# A minibinder against a Frankiaceae plasmid stabilization protein

The target is a plasmid stabilization system protein from Frankiaceae.

Target sequence: MRTGPVLAAPTDERRGGMSPRHEVTVAASAERDLQRLPDRTAGEIRRFLGGPLRNDPRRAGTPLSESRSTMWEATGPSWRILYQVDANTLSVRVMVVAHRRHPTSRAS

Starting binder: PYMELHYDPEEGLLYLMNEDSEGRVRQVFLNREMLERLGPLSERVIREYEFIERGFRRGELSDEETDRRMKRLIEELIEQLRSR

The two are predicted to dock like this:
């Protein structure tokens, strides 16, 4: 093997680590509201629950300010959800599902 | 204006939200303990919400009157929760 400058100082590398997935459950009333939404909107929410919410619930939404730190909100183009996160059990419970009458512009 | 009420007595939650005609958002979330402290006031809040929502949907309330009634409803609920 050759010689040469041995080694740069250790740097903060972006690391693919295992991200713990959360178990997502839906409160009965939220499930009923989900079933009453248009199929397109319900599909968007279910994909969100099975992907971003499950993979990283603290990035998927924002905490409701001033409330207990276990309540969070996530929004999409035509929907909103409120959910609780339990880091100890790696679980998320969706408490509220609503159609968003006043959608913002598309995300950039 | 826009408004939502979500009530699940089995889960122990009530969520009330209003975005008024000027885009101001007011919202309040109640857990089981807060609902229990409110007692019968929770039913009155639900009935008042339904009156306002129905009146707006039917065109019986103007945007301005709907905004006033929803603001009052949410502010009174918050005040009742603070007095506990």
């Amino acid at each position: 093997m050759r010689t040469g400058p041995v080694l740069a100082a250790p740097t903060d590398e972006r690391r693919g680590g295992m991200s713990p997935r959360h178990e997502v459950t839906v409160a009965a009333s939220a499930e009923r509201d989900l079933q009453r939404l248009p199929d397109r909107t319900a599909g968007e929410i279910r994909r969100f629950l099975g992907g971003p919410l499950r993979n990283d619930p603290r990035r998927a939404g924002t905490p409701l300010s001033e409330s207990r730190s276990t309540m969070w909100e996530a929004t999409g183009p035509s929907w909103r959800i409120l959910y609780q996160v339990d880091a100890n059990t790696l679980s998320v419970r969706v408490m509220v599902v609503a159609h968003r009458r006043h959608p913002t512009s598309r995300a950039s | 204006p826009y408004m939502e009420l979500h009530y699940d007595p089995e889960e122990g939650l009530l969520y009330l939200m209003n975005e008024d005609s000027e885009g101001r958002v007011r919202q309040v979330f109640l857990n089981r303990e807060m609902l229990e402290r409110l007692g019968p006031l929770s039913e009155r809040v639900i009935r008042e919400y339904e009156f306002i929502e129905r009146g707006f949907r039917r065109g019986e309330l103007s945007d301005e009157e709907t905004d006033r009634r929803m603001k009052r409803l949410i502010e009174e609920l918050i005040e009742q929760l603070r007095s506990r």

Every structure and outcome described here is a computed prediction, and no affinity has been measured.

## The binder's helices and first strand

The first step is Met34Asp, and this variant's predicted affinity rises above that of the starting design. Position 34 lies in the binder's first helix, where neither methionine nor aspartate keeps a steady contact with the target. Elsewhere, the backbone of binder Leu81 gains a hydrogen bond to target Arg68. A negative charge may suit this arginine-rich target, but any such effect is indirect. Asp34 is carried forward in the running best.

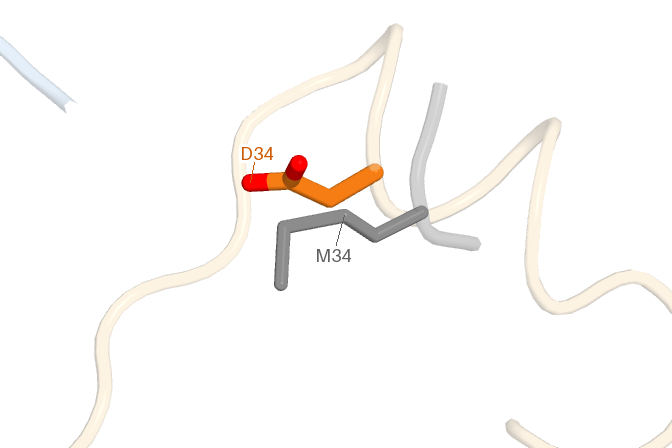
Met34Asp, with the old side chain in gray and the new one in orange; target residues, blue in these close-ups, are too distant to appear here. Throughout, dashed lines are the polar contacts of just the one model drawn; a bond that most other predictions lack is treated as absent in the text.

If the binder acquires Glu4Leu, the complex is predicted to be less stable. Glu4, on the first strand, forms a salt bridge with target Arg80, whereas leucine only grazes target Ala98. Hydrogen bonds from binder Tyr15 to target Arg80 and from binder Asp8 to the backbone of target Ser29 also disappear. A new contact between binder Phe29 and target Leu82 apparently cannot make up for these polar losses, so Glu4 stays.

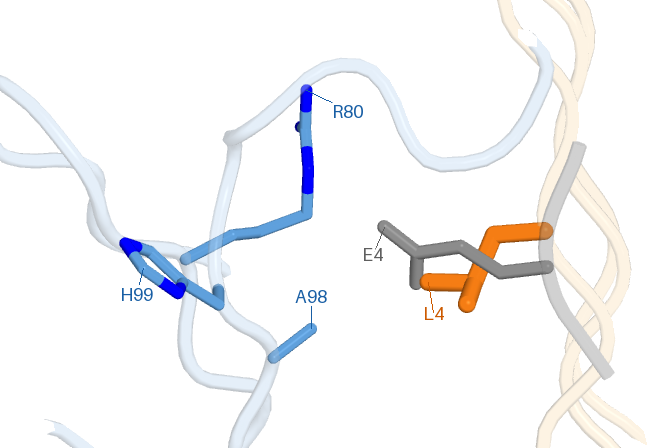
Glu4Leu beside target Arg80, Ala98 and His99.

Tyr2Ile gives a worse binder in the prediction. Near the start of the first strand, the tyrosine rests against target His102. Isoleucine lies against target Arg101 instead, and binder Asp8 loses its hydrogen bond to the backbone of target Ser29. A branched aliphatic side chain may be a poor match for this polar, basic stretch. The replacement is dropped.

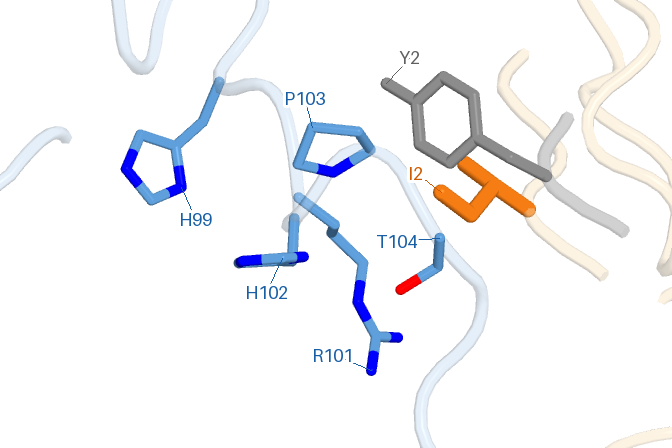
Tyr2Ile with target His99, Arg101, His102, Pro103 and Thr104.

The Leu81Glu variant's predicted affinity sinks below the running best. Leu81, in the binder's third helix, leans on target Arg68 and hydrogen bonds to it through its own backbone. Glutamate keeps both interactions and adds hydrogen bonds to target Ser67 and the Arg68 backbone, so the contacts do not explain the decline. The cost of stripping water from a carboxylate is one possibility. Leu81 is retained.

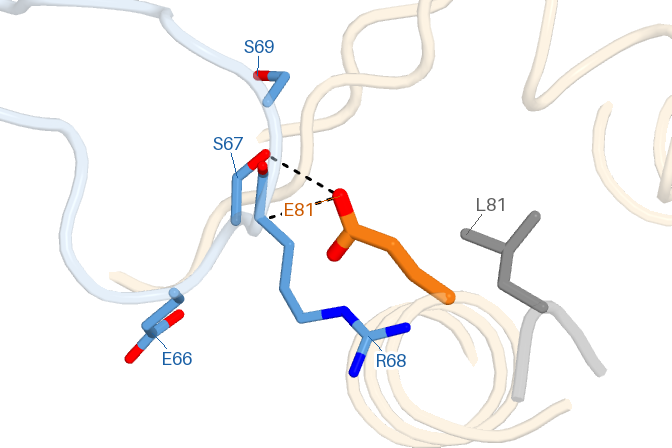
Leu81Glu against the target loop from Glu66 to Ser69.

## The second strand and the loop before it

With Leu13Phe, the complex is expected to be more stable. Leu13, on the binder's second strand, touches target Met95, and phenylalanine reaches both Met95 and its neighbor Val96. The larger ring probably covers this hydrophobic stretch of target strand more completely. Phe13 joins the running best.

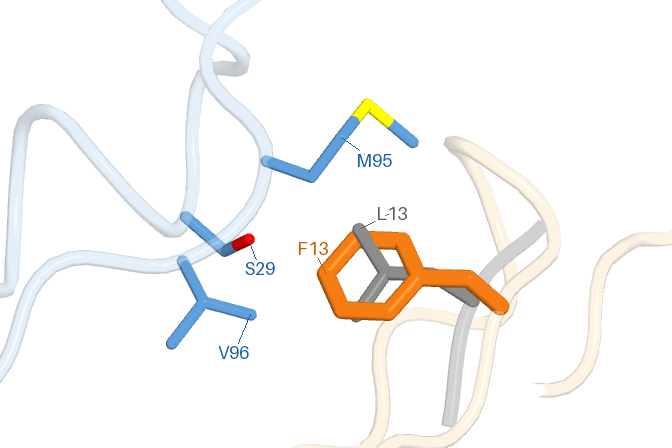
Leu13Phe with target Ser29, Met95 and Val96.

Glu11Lys makes a far worse predicted binder. From its loop, binder Glu11 lies against target Ala27, Arg93 and Met95 and forms a salt bridge with Arg93. The lysine variant cannot be placed reliably on the target, so its contacts are unknown. The likely cause is that reversing the charge turns attraction to Arg93 into repulsion. Glu11 stays.

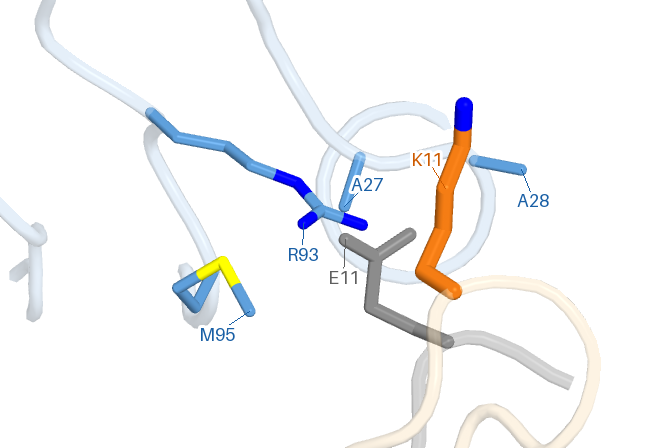
Glu11Lys with target Ala27, Ala28, Arg93 and Met95.

For Met17Glu, the computed affinity stays about level with the running best. Met17, on the binder's second strand, only brushes target Arg80, while glutamate forms salt bridges with target Arg80 and Arg101. Binder Tyr2 gains a hydrogen bond to Arg80 as binder Tyr15 loses one, and binder Phe56 picks up target Thr104 and Arg106. The new ion pairs may only repay the cost of desolvation and rearrangement. The replacement is not kept.

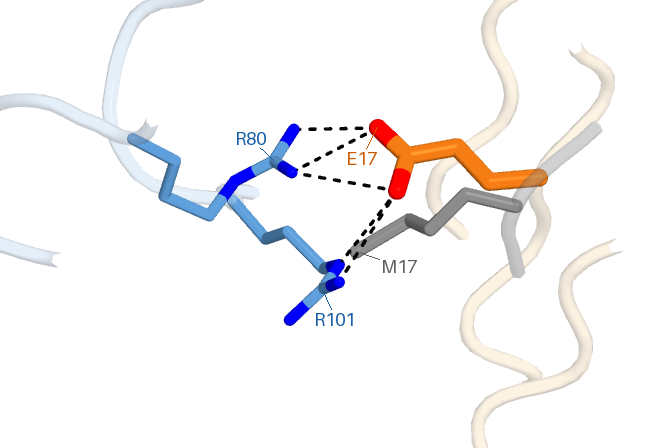
Met17Glu with target Arg80 and Arg101.

## Across the binder's sheet

Assuming the binder acquires Tyr2Glu and Gln80Phe together, the modelled complex is more stable. Binder Tyr2 now only skims target His99, His102 and Pro103, and glutamate settles against target Arg101, a plausible charge match although no salt bridge appears. Position 80, in the binder's third helix, has no lasting target contact before or after.

On the third strand, binder Val28 meets target Glu66, while binder Phe29 gains a main-chain hydrogen bond with Glu66 and a contact with target Ser67. Binder Glu4 and Tyr15 lose their polar links to target Arg80. Neither replacement can be credited alone, and both enter the running best.

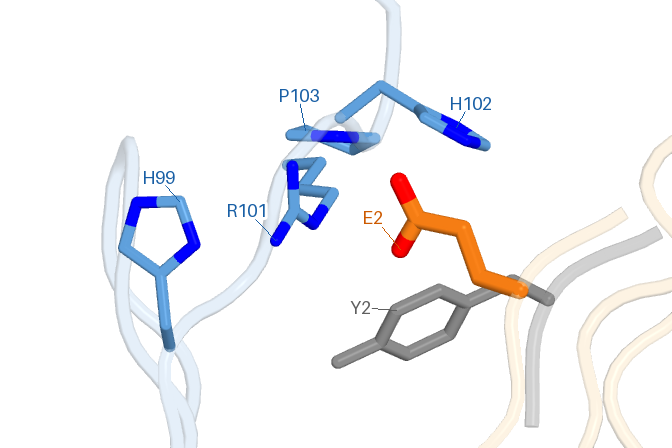
Tyr2Glu with target His99, Arg101, His102 and Pro103.

Phe29Ala yields a much worse binder by prediction. The phenylalanine ring extends from the third strand to target Ser67, Met71 and Met95. Alanine keeps only the Met71 packing, and its backbone hydrogen bond moves from target Glu66 to Ser67. Nearby, binder Val28 and Asn31 let go of target Glu66 and Ser69, respectively. Although the links to target Arg80 return, removing the ring probably leaves a hydrophobic gap and loosens the hold on this loop. Phe29 stays.

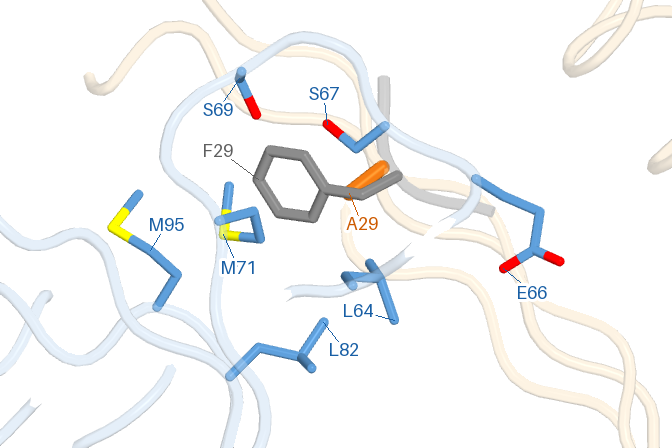
Phe29Ala among target Glu66, Ser67, Ser69, Met71 and Met95.

With Tyr15Leu and Glu19Arg, predicted affinity falls far below the running best. Both sit on the binder's second strand. Tyr15 lies over target Leu82 and Val96, but the variant docks differently, with its leucine against target Met71. Binder Glu19 grazes target Pro103, and arginine finds no steady partner. Losing the ring may unseat the sheet, though the charge reversal could also contribute. Neither replacement is kept.

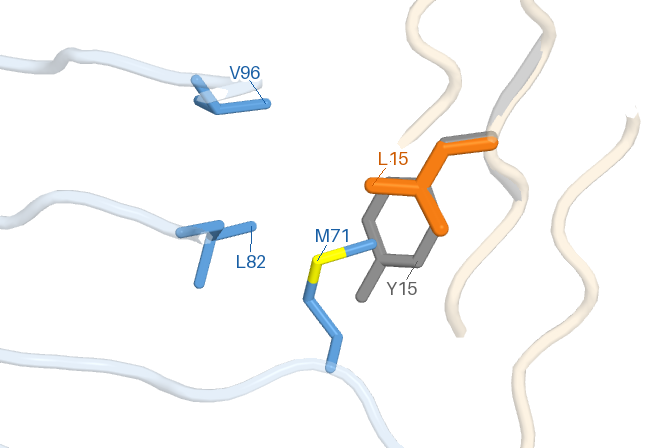
Tyr15Leu with target Met71, Leu82 and Val96, the old binder superimposed on the new pose.

If the binder takes Glu2Tyr and Tyr15Leu, the complex is predicted to be far less stable. The restored Tyr2 still touches target Arg101, while Leu15 holds target Leu82 but no longer reaches Val96. Hydrogen bonds from binder His6 to target Asp33 and from binder Gln27 to target Glu73 are lost, although binder Glu4 regains its salt bridge. Tyr15Leu is common to this step and the previous one, which casts suspicion on it without isolating it. The running best is unchanged.

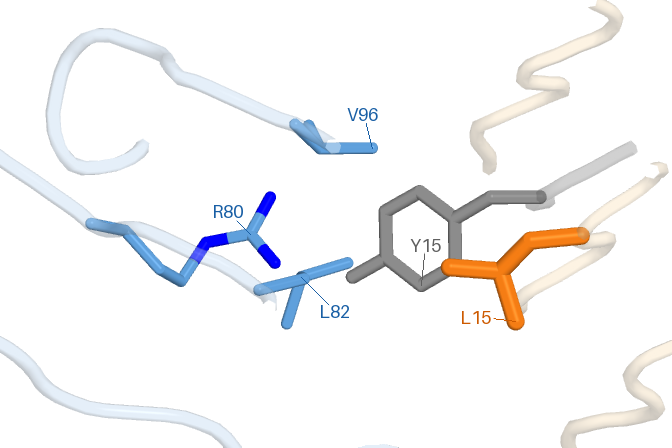
Tyr15Leu with target Arg80, Leu82 and Val96.

Tyr15Phe with Glu19Arg gives a far worse binder in the computation. Phenylalanine preserves the contacts with target Leu82 and Val96, and binder Arg19 again has no steady partner. Binder Glu2, Val28 and Phe29 lose their packing against target Arg101, Glu66 and Ser67, respectively. The tyrosine hydroxyl may matter in a way its contacts do not show, or added positive charge may be unwelcome near a basic target. This step cannot separate the two, and both replacements are dropped.

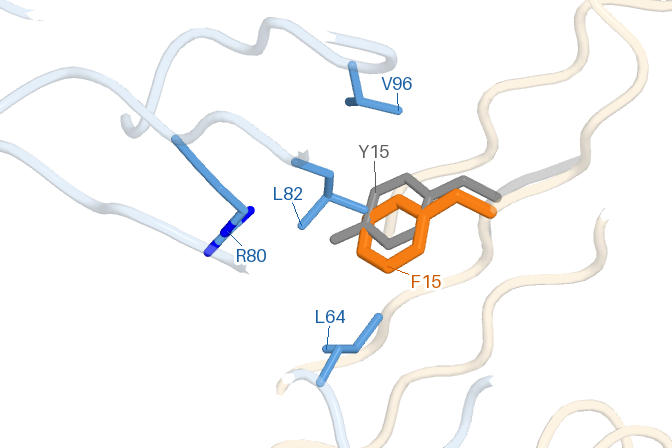
Tyr15Phe with target Leu64, Arg80, Leu82 and Val96.

## The polar rim and the hydrophobic center

The Glu4Val variant's expected affinity drops below the running best. By now binder Glu4 has no salt bridge to target Arg80 and only brushes target Ala98 and His99. Valine makes no steady contact, a difference too small to explain much. Since leucine also fared worse here, the glutamate may help through longer-range attraction to the target's arginines. Glu4 remains.

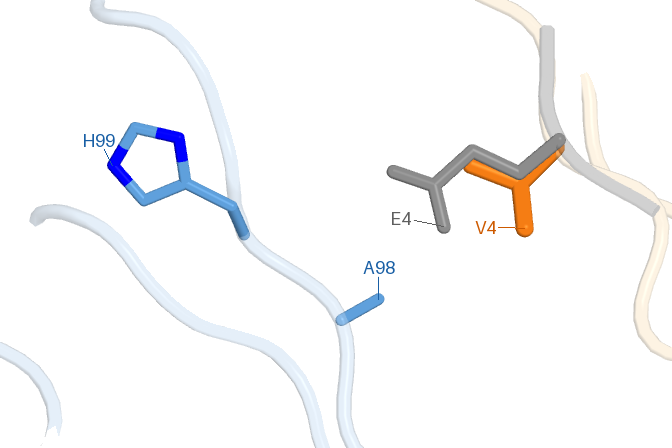
Glu4Val near target Ala98 and His99.

With Glu11Asp, the modelled complex is less stable. Aspartate keeps the salt bridge to target Arg93 but gives up glutamate's packing against target Ala27, Arg93 and Met95. Charge alone therefore seems insufficient in this binder loop, where the extra methylene probably lets the side chain lie along the surface while pairing with the arginine. Glu11 is kept.

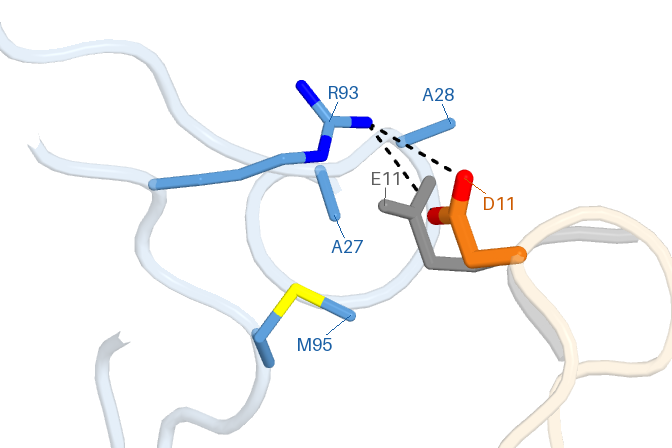
Glu11Asp with target Ala27, Ala28, Arg93 and Met95.

Phe13Tyr with Tyr15Arg makes a much worse predicted binder. Binder Tyr13 keeps target Val96 but loses Met95. Binder Arg15 keeps target Leu82, loses Val96 and brings a positive charge close to target Arg80. Hydrogen bonds from binder His6 to target Asp33 and from binder Asn31 to target Ser69 also go. Charge repulsion and added polarity over a hydrophobic patch are both plausible causes, and neither replacement is carried forward.

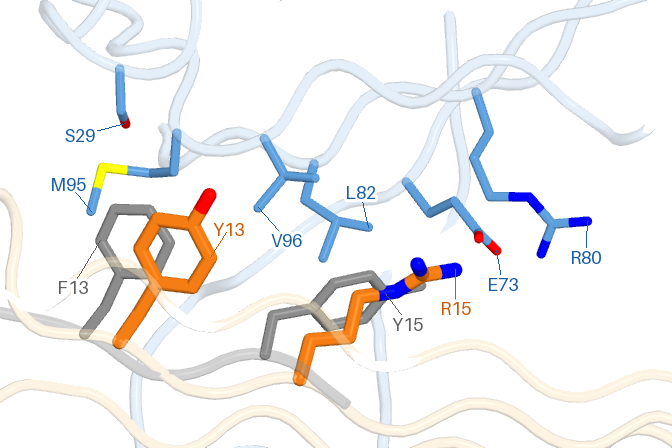
Phe13Tyr and Tyr15Arg with target Arg80, Leu82, Met95 and Val96.

For Leu81Arg, predicted affinity sinks below the running best. Leucine's packing and backbone hydrogen bond with target Arg68 give way to a glancing contact with target Glu66. The binder's third strand loosens too, as its Gln27 leaves target Leu64 and its Val28 and Phe29 lose their links to Glu66. With both glutamate and arginine ranking lower, this position seems to prefer an uncharged, hydrophobic side chain. Leu81 stays.

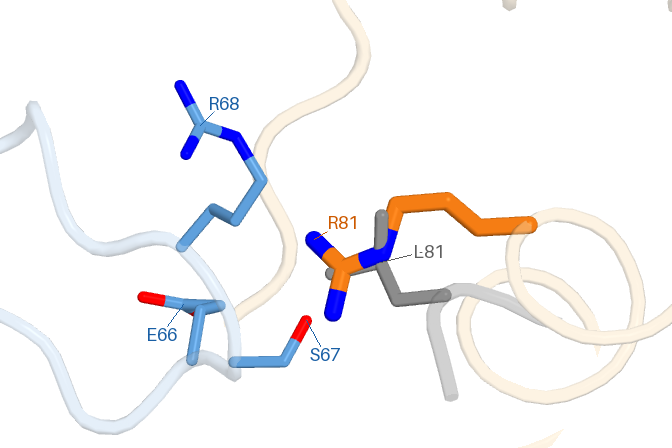
Leu81Arg beside target Glu66, Ser67 and Arg68.

Assuming the binder acquires Glu11Asp and Asp34Met, the complex is expected to be far less stable. The binder shifts on the target, and its Asp11 has no salt bridge to target Arg93, instead touching target Ala27 and hydrogen bonding to the Ala28 backbone. Methionine at binder position 34 loses aspartate's faint contact with target Arg68. The decline is larger than with Glu11Asp alone, which suggests, as the first step does, that Asp34 contributes despite so little contact. Both replacements are rejected.

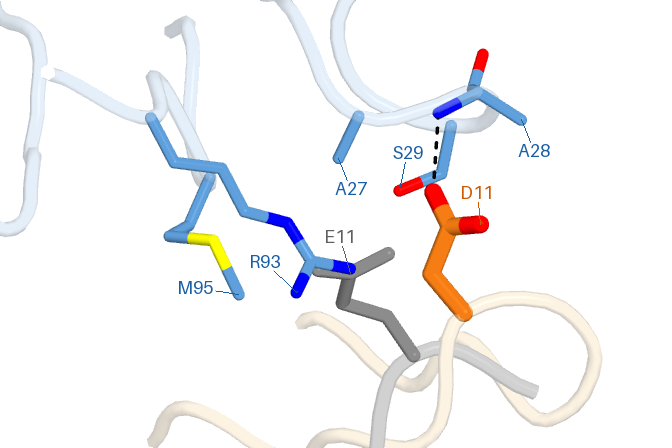
Glu11Asp with target Ala27, Ala28, Ser29, Arg93 and Met95.

## The interface as a whole

The best design overall carries Tyr2Glu, Leu13Phe, Met34Asp and Gln80Phe. It is predicted to bind far better than the starting design, and its interface is modelled with confidence.

Final binder: PEMELHYDPEEGFLYLMNEDSEGRVRQVFLNREDLERLGPLSERVIREYEFIERGFRRGELSDEETDRRMKRLIEELIEFLRSR

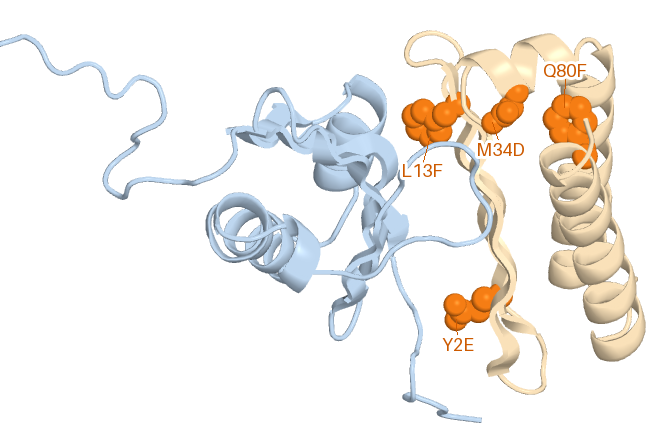
The whole final complex, with the target in pale blue, the binder in pale orange and the side chains that differ from the start as orange spheres.

The predictions favor an aromatic center on the binder's sheet, with Phe13, Tyr15 and Phe29 covering target Met71, Leu82, Met95 and Val96. Single replacements support phenylalanine over leucine at position 13 and over alanine at 29. The case for Tyr15 is less direct, because every change there comes with a second replacement.

Around that center, they favor a full-length glutamate at binder position 11 to pair with target Arg93, and leucine at 81 against target Arg68. In the final model, binder His6, Asp8, Gln27 and Asn31 hydrogen bond to target Asp33, Ser29, Glu73 and Ser69, respectively, and binder Arg82 pairs with target Glu66, though none of these positions is varied. Acidic side chains are preferred at binder positions 4 and 34 even with little direct contact, while Glu2 and Phe80 are supported only as a pair.

The predictions argue against shrinking the central rings, placing a positive charge beside target Arg93 or probably Arg80, putting aliphatic side chains at binder position 4, and putting either charge at 81. They also give no reason to add polar contacts for their own sake, since the extra ones at binder positions 17 and 81 bring no predicted gain in affinity.